Side-chain swaps in a nanobody against a GrpB family protein

The target was a GrpB family protein from Hyphomicrobiales, possibly a single domain of it.

Target sequence: MKDEPAFNLVDTQDASLRAERLFNEVRLLVAAAVPIADIRHIGATAVPGCLTKGDLDIVVRVLADKFEQADQALSLLFPRNFGSIRTSTFSAFEDSAKAPHLGVQLVAIDGPHDFFHQFAEALKMSPELLQAYNELKMEFAGRDKTTYRRAKDAFIEKALAGYCRRK

Starting nanobody, numbered sequentially along the chain: QVQLQESGGGLVQPGGSLRLSCAASGSISKLYYMGWYRQAPGKQREQVATIESDGDINYADSVKGRFTISRDNAKNTVYLQMNSLKPEDTAVYYCNAADTPYRPTGELSWGQGTQVTVSS

In silico complex, binder last:
């Protein structure tokens, strides 16, 4: 339904401003429900100059022993994303009634899915990496989603490997 | 793209057992997540059991102690051993999978489902 990523890119500055306004509102709701969470704006709208379809994505990071409690609290705030996996260390929520569309990822700190903030930071720290990411998005604009998603996955894997090596 | 095929469903009496299998095929190097969901008539689809490539397993409360998920990575196959079956376990059981850890909120691959019916 709202999964048209690479084909409908929008003006990045306007998208980032709208996403940041919604983030400020949503962060307060999440902080009240999950006080110990590390709540971060992620995805393309969190990275200046990154091409985007305009969605707000956030990650809610909690200690592993608090994951189930946080999952239940977030389920009272946002609809679950049934197109997503759900494990003891990851769950996803969405709200298509928000403008822009809201995605919420709950992750256990140091778990296998605790990478969203690292990828966002890698893009912010490296203009060369960001340029390569935007070029990948432009190369696949108007092309098959499956091919784009595979290329994107490979890009993320490489970027995370480089990021972890520098730390 | 990953294609999934479930098998092993059928009709069974209460207290019986079934073993579901789901074989993945296509151009895949590794499956990072496989799972079983079910949907009874008139109800929403619900998670039954999941297993990640690192061995992390999750079960719905309604099946804990009765169902066991396992996987054979060499065959790209996930299994659901269902014991002590009850009429409320009657549903179409669906397999799903992801072949990347970097797209957990993206498009999952789903099978077409296999019917499990538990009745006297």
């Amino acid at each position: 339904m709202k999964d048209e990523p690479a084909f409908n890119l929008v003006d990045t500055q306007d998208a980032s401003l709208r996403a940041e306004r919604l983030f400020n509102e949503v962060r307060l709701l999440v902080a009240a429900a999950v006080p110990i969470a590390d709540i971060r704006h992620i995805g393309a709208t969190a990275v200046p100059g990154c091409l985007t379809k305009g969605d707000l994505d956030i990650v809610v990071r909690v200690l592993a022993d608090k994951f189930e409690q946080a999952d239940q609290a977030l389920s009272l705030l946002f609809p679950r994303n049934f197109g997503s996996i759900r494990t003891s260390t990851f769950s996803a929520f969405e709200d298509s009634a928000k403008a822009p569309h809201l995605g919420v990822q709950l992750v256990a700190i140091d778990g296998p899915h605790d990478f969203f903030h690292q990828f966002a930071e890698a893009l912010k720290m490296s203009p060369e990496l960001l340029q390569a990411y935007n070029e990948l998005k432009m190369e696949f604009a108007g092309r098959d989603k499956t091919t784009y998603r595979r290329a994107k996955d490979a890009f993320i894997e490489k970027a995370l490997a480089g990021y972890c090596r520098r730390k | 793209q990953v294609q999934l095929q479930e098998s092993g469903g059928g009709l069974v009496q209460p207290g019986g057992s079934l073993r579901l299998s789901c074989a993945a095929s296509g151009s895949i190097s590794k499956l990072y997540y496989m799972g079983w969901y079910r949907q009874a008539p008139g109800k929403q689809r619900e998670q039954v059991a999941t297993i990640e490539s690192d061995g992390d397993i999750n079960y719905a409360d309604s099946v804990k102690g009765r169902f066991t998920i396992s996987r054979d990575n060499a065959k790209n196959t996930v299994y659901l051993q269902m014991n002590s079956l009850k009429p409320e376990d009657t549903a179409v059981y669906y397999c799903n999978a992801a072949d990347t850890p970097y797209r957990p909120t993206g498009e999952l691959s789903w099978g077409q489902g296999t019917q499990v019916t538990v009745s006297s």

All structures and effects on binding described here came from computer prediction, not from measurement.

The first design swapped the binder's Leu108 to Tyr. This CDR3 leucine had rested against the target loop at Gly83, Ser84 and Ile85. The variant's affinity was estimated to be far lower than that of the starting nanobody, which remained the current lead. No reliable bound structure emerged, though a phenol ring may have been too bulky so close to the loop.

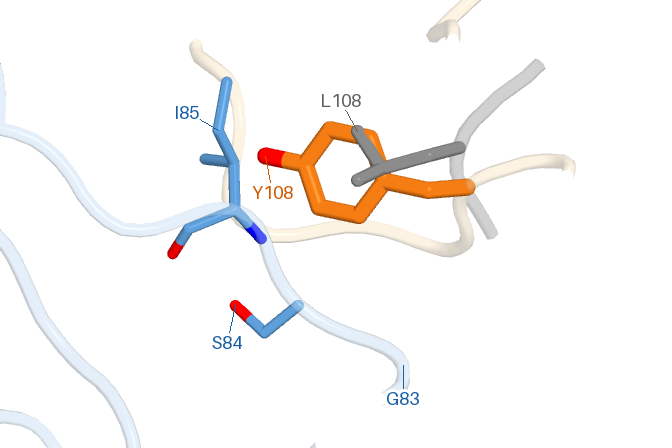
Leu108 to Tyr near the target's Gly83, Ser84 and Ile85, with the old side chain gray, the new one orange and target residues blue. Dashes in these pictures mark polar contacts in a single prediction; a bond that most other predictions lack is treated as absent in the text.

Next came Tyr33 to Arg in the binder's CDR1, where the ring had lain against the target's Ile85 and Thr87. With this swap, the target was predicted to find the binder a much looser partner, and the tyrosine stayed. The complex could not be modelled with confidence. A flexible, charged chain was probably a poor substitute for a flat packing surface.

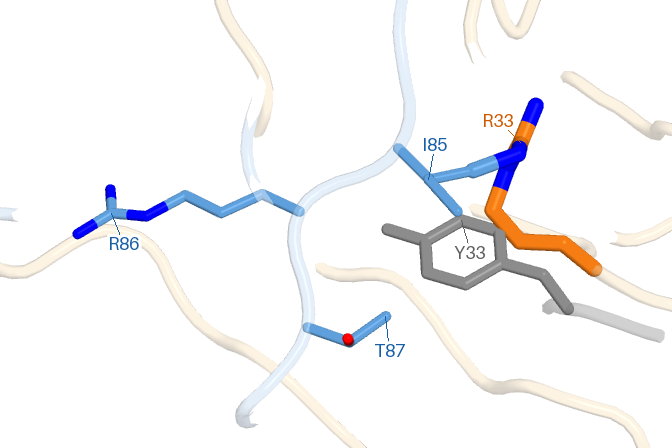
Tyr33 to Arg beside the target's Ile85, Arg86 and Thr87.

Gly106 to Pro altered a CDR3 residue that had only grazed the target's Gly83. Predicted binding was essentially unaffected, and the swap was not kept. The binder shifted, with the proline meeting the target's Ile85 and making a backbone hydrogen bond to Ser84. However, the binder's Thr100 lost its hydrogen bond to the target's Asp153, and its Tyr102 left Ile156 and Glu157. Gains and losses seemed to cancel.

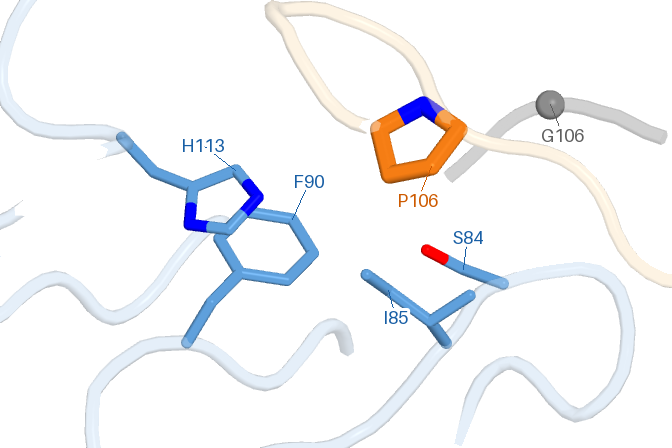
Gly106 to Pro with the target's Ser84, Ile85, Phe90 and His113.

Pro101 to Glu replaced a CDR3 residue in faint contact with the target's His113 and Phe115. The variant's affinity was estimated to be higher, and it became the current lead. In a shifted pose, Glu101 formed a salt bridge with the target's Arg150, while the binder's Asp99 lost its own. The binder's Tyr37 also reached the target's Phe82, and its Pro104 reached Phe115 and Asp153. Since the salt bridge merely changed hands, the gain may have come from a loop that settled differently without the rigid proline.

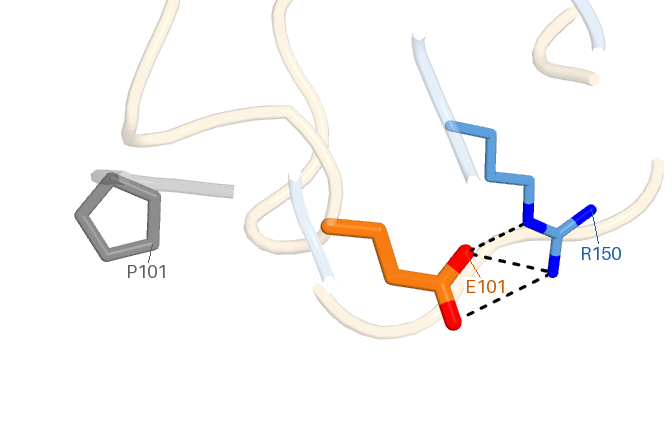
Pro101 to Glu near the target's Arg150, with the old binder superposed on the new pose.

Leu108 to Phe was tried on this new lead, where the leucine packed along the target's Gly83 to Ile85 and shared a backbone hydrogen bond with Gly83. The target was expected to hold this binder much more loosely, so the swap was dropped. No dependable pose was found. Phenylalanine lacks tyrosine's hydroxyl, which suggested that the ring itself fitted poorly.

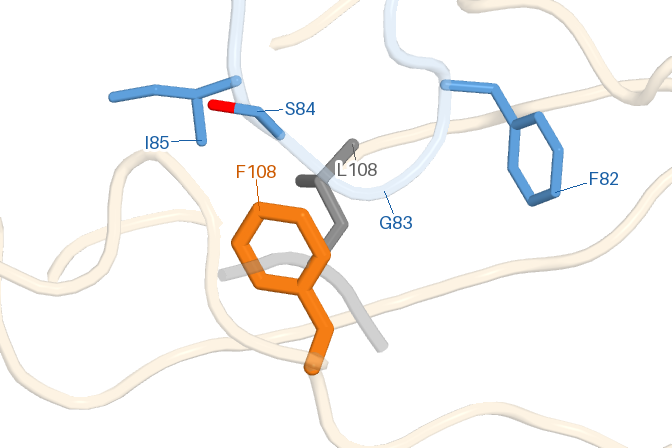
Leu108 to Phe alongside the target's Phe82, Gly83, Ser84 and Ile85.

The following design carried Tyr33 to Leu. In the current lead, this tyrosine lay across the target's Ile85, Arg86 and Thr87 and hydrogen bonded to the Arg86 backbone. Modelled binding was sharply diminished, and the lead stood. The binder's placement was uncertain, but hydrophobic character alone appeared insufficient without tyrosine's reach and hydroxyl.

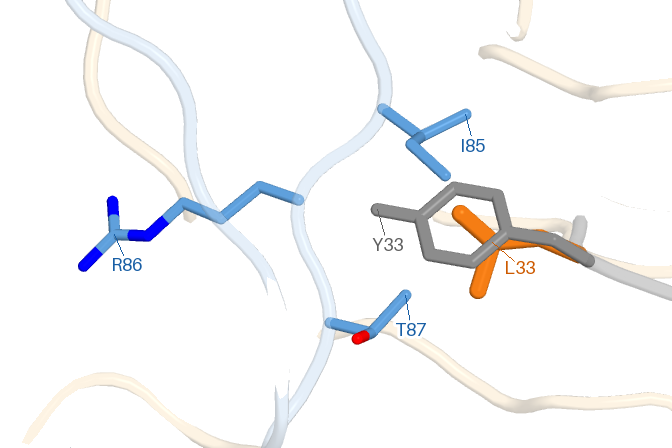
Tyr33 to Leu with the target's Ile85, Arg86 and Thr87.

Tyr33 to Glu put an acid in place of the same ring, beside the target's Arg86. Affinity was estimated to be far below that of the current lead, and the swap was discarded. There was no trustworthy complex to inspect. Any attraction to the arginine apparently could not replace the packing, and a carboxylate cannot donate a hydrogen bond as the hydroxyl can.

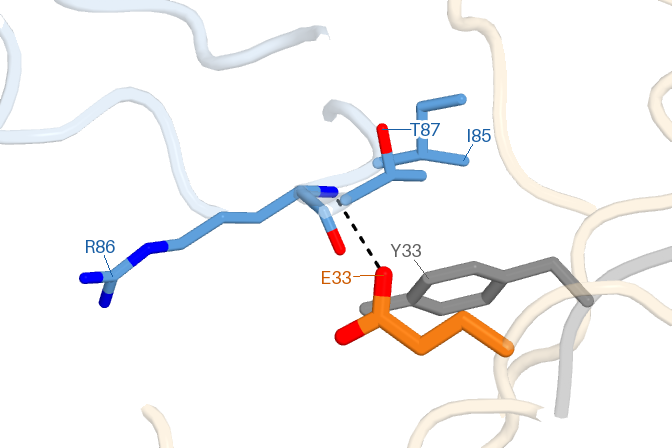
Tyr33 to Glu next to the target's Ile85, Arg86 and Thr87.

Leu108 to Glu introduced a charge where the binder had covered the target's Gly83, Ser84 and Ile85. The prediction made this binder a much looser partner, and leucine was retained. The model did not settle on a pose. That uncharged stretch probably offered little to repay stripping water from a carboxylate.

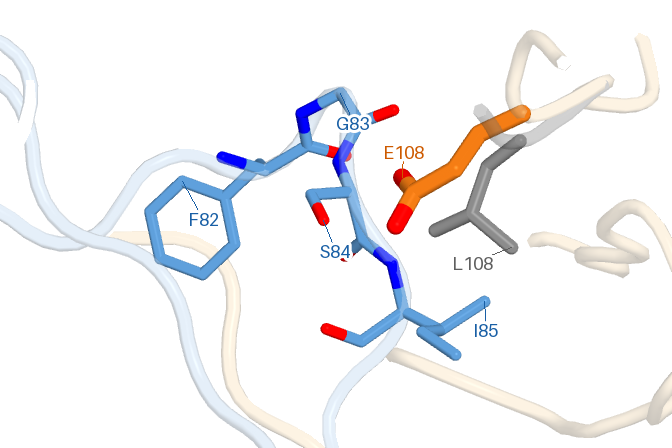
Leu108 to Glu, superposed on the earlier design's pose, with the target's Phe82 through Ile85.

Leu108 to Asp set a shorter acid, branched much like leucine, against the same loop. Computed binding was greatly diminished, leaving the lead unchanged. Again the pose was unreliable. Taken with the other swaps here, this pointed to a need for both modest size and a nonpolar surface.

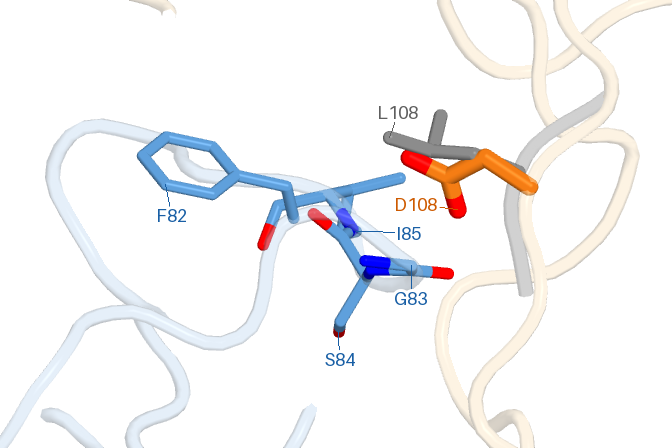
Leu108 to Asp, overlaid on the earlier design's pose, near the target's Phe82 through Ile85.

Tyr33 to Asp shortened the side chain that had spanned the target's Ile85 to Thr87. Its estimated affinity fell far short of the current lead's, and it was set aside with no credible bound structure. Basic, aliphatic and acidic replacements had now fared alike, implying that the ring, the hydroxyl or both were needed.

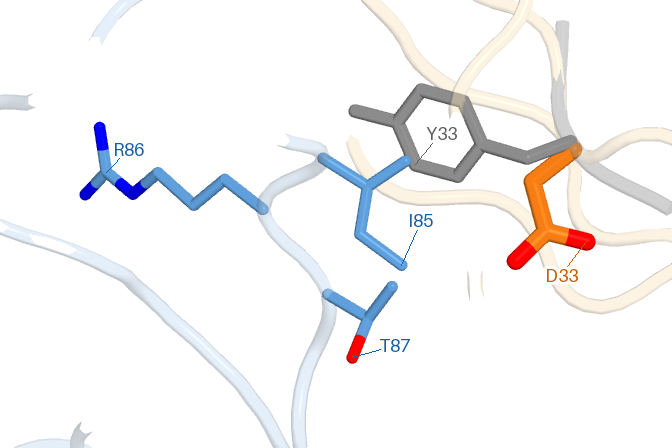
Tyr33 to Asp, placed on the earlier design's pose, with the target's Ile85, Arg86 and Thr87.

Tyr102 to Arg changed a CDR3 residue that, in the current lead, only brushed the target's Thr146, Arg149 and Asp153. The target was predicted to find this an about equal partner, and the swap was not adopted. Arg102 lay against the target's Asp153 and Glu157, and the binder's Asp99 regained its salt bridge to Arg150. A long, positive side chain plausibly suited this acidic patch, but lost packing at the binder's Tyr33 and Pro104 may have offset the benefit.

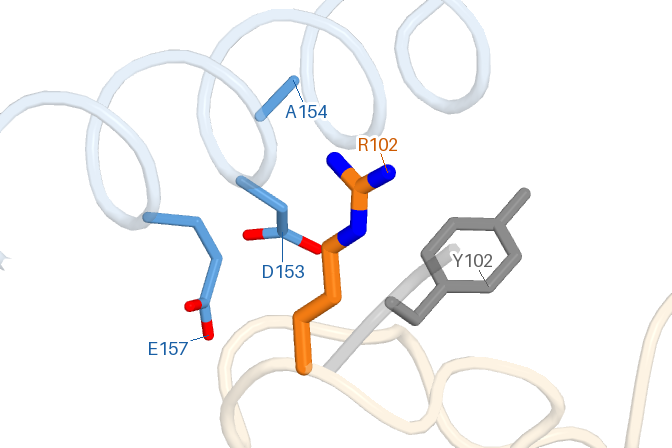
Tyr102 to Arg near the target's Asp153, Ala154 and Glu157, with the old binder superposed on the new pose.

Asn58 to Tyr enlarged a CDR2 residue that had made no lasting contact with the target. Modelled binding was about unchanged, so the lead stayed. The pose moved, but the new ring only skimmed the target's Arg86, while the binder's Tyr33 stopped packing against that residue. The extra bulk seemed to add little useful contact.

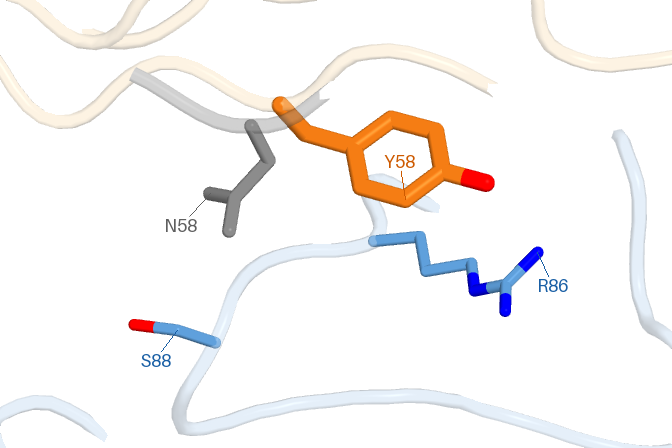
Asn58 to Tyr with the target's Arg86 and Ser88.

Arg103 to Gln removed a positive charge from CDR3. The arginine had paired with the target's Asp153 in the starting design, but in the current lead it just grazed His113 and Glu157. The variant's affinity was estimated to be far higher, and it took over as the lead. The binder repositioned, and Gln103 hydrogen bonded to the target's Asp153 and Arg149 backbone while packing against Lys152. The binder's Ser27 gained a backbone hydrogen bond to the target's Arg150, and its Glu101 gained one to Asp153. A neutral amide probably suited this helix because it could bond there without being repelled by the basic residues.

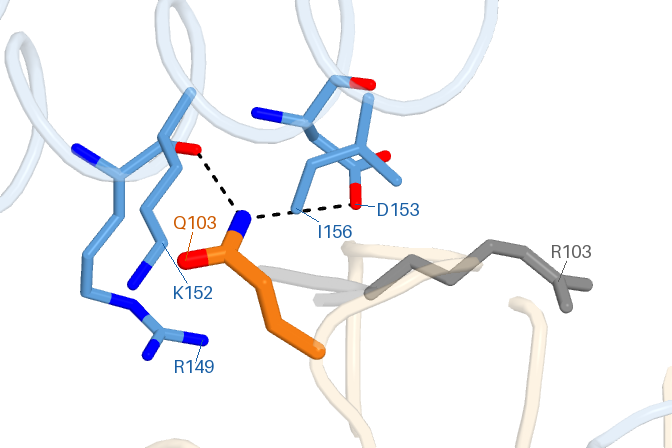
Arg103 to Gln among the target's Arg149, Lys152, Asp153 and Ile156, with the old binder overlaid on the new pose.

Tyr102 to Glu was then made on this lead, in which the ring sat against the target's Phe115, Asp153, Ile156, Glu157 and Leu160, with a backbone hydrogen bond to Asp153. The binder was predicted to become a much looser partner, and tyrosine was kept. Glu102 held no stable contact, and the binder's Gln103 lost its hydrogen bond to the target's Asp153. Glutamate likely gave up the hydrophobic packing and, unlike arginine, was repelled by the nearby acids.

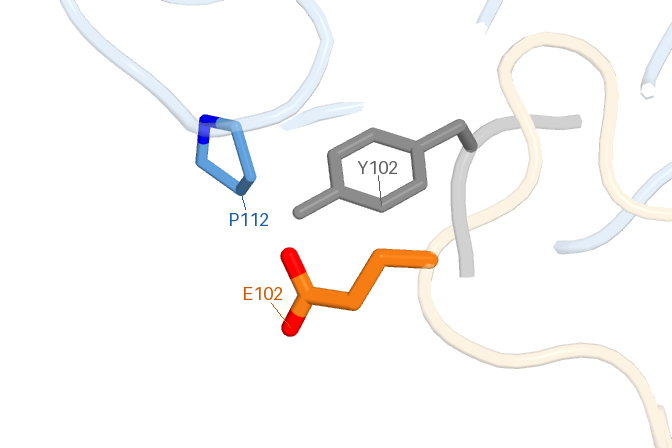
Tyr102 to Glu with the target's Pro112, the old binder superposed on the new pose.

Asn58 to Leu returned to the CDR2 position that still had no persistent target contact. Predicted binding was enhanced, and the swap was kept. Leu58 packed against the target's Arg86 and Thr87. The binder's Thr50 replaced its Gln47 in hydrogen bonding to the Arg86 backbone, while its Glu52 bonded to the target's His113 and its Asp56 to the Ser88 backbone. Leucine may have nestled against the loop more readily than tyrosine, although the two were tried on different leads.

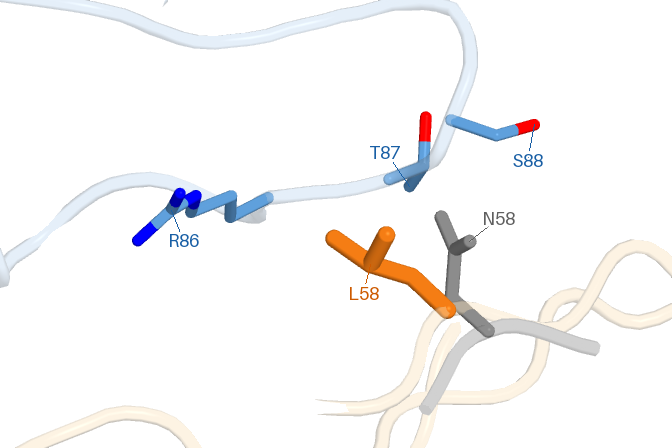
Asn58 to Leu beside the target's Arg86, Thr87 and Ser88.

This last design was the best overall, combining Pro101 to Glu, Arg103 to Gln and Asn58 to Leu. Its interface was modelled confidently, with predicted binding far better than at the start.

Final sequence: QVQLQESGGGLVQPGGSLRLSCAASGSISKLYYMGWYRQAPGKQREQVATIESDGDILYADSVKGRFTISRDNAKNTVYLQMNSLKPEDTAVYYCNAADTEYQPTGELSWGQGTQVTVSS

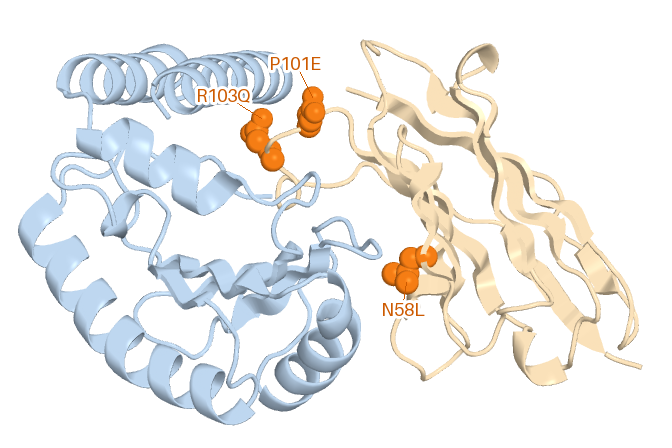
The whole final complex, with the target pale blue, the binder pale orange and the side chains that differ from the start shown as orange spheres.

The predictions favored a binder that gripped both the target loop from Phe82 to Ser88 and the helix from Arg149 to Leu160. Against the loop, they favored tyrosine at binder position 33 and leucine at 58 and 108. The binder's Pro104 and Thr105, never varied, also met this loop and the target's Phe90. Against the helix, they favored a neutral amide at 103 and a large side chain at 102, where tyrosine covered a hydrophobic patch and arginine was tolerated on an earlier lead. Glutamate was preferred to proline at 101, though it ended near the like charge of the target's Glu157, with the binder's Asp99 again pairing with Arg150. The swaps to avoid, by these predictions, were acids at 33, 102 or 108, aromatic rings at 108, and arginine or leucine at 33.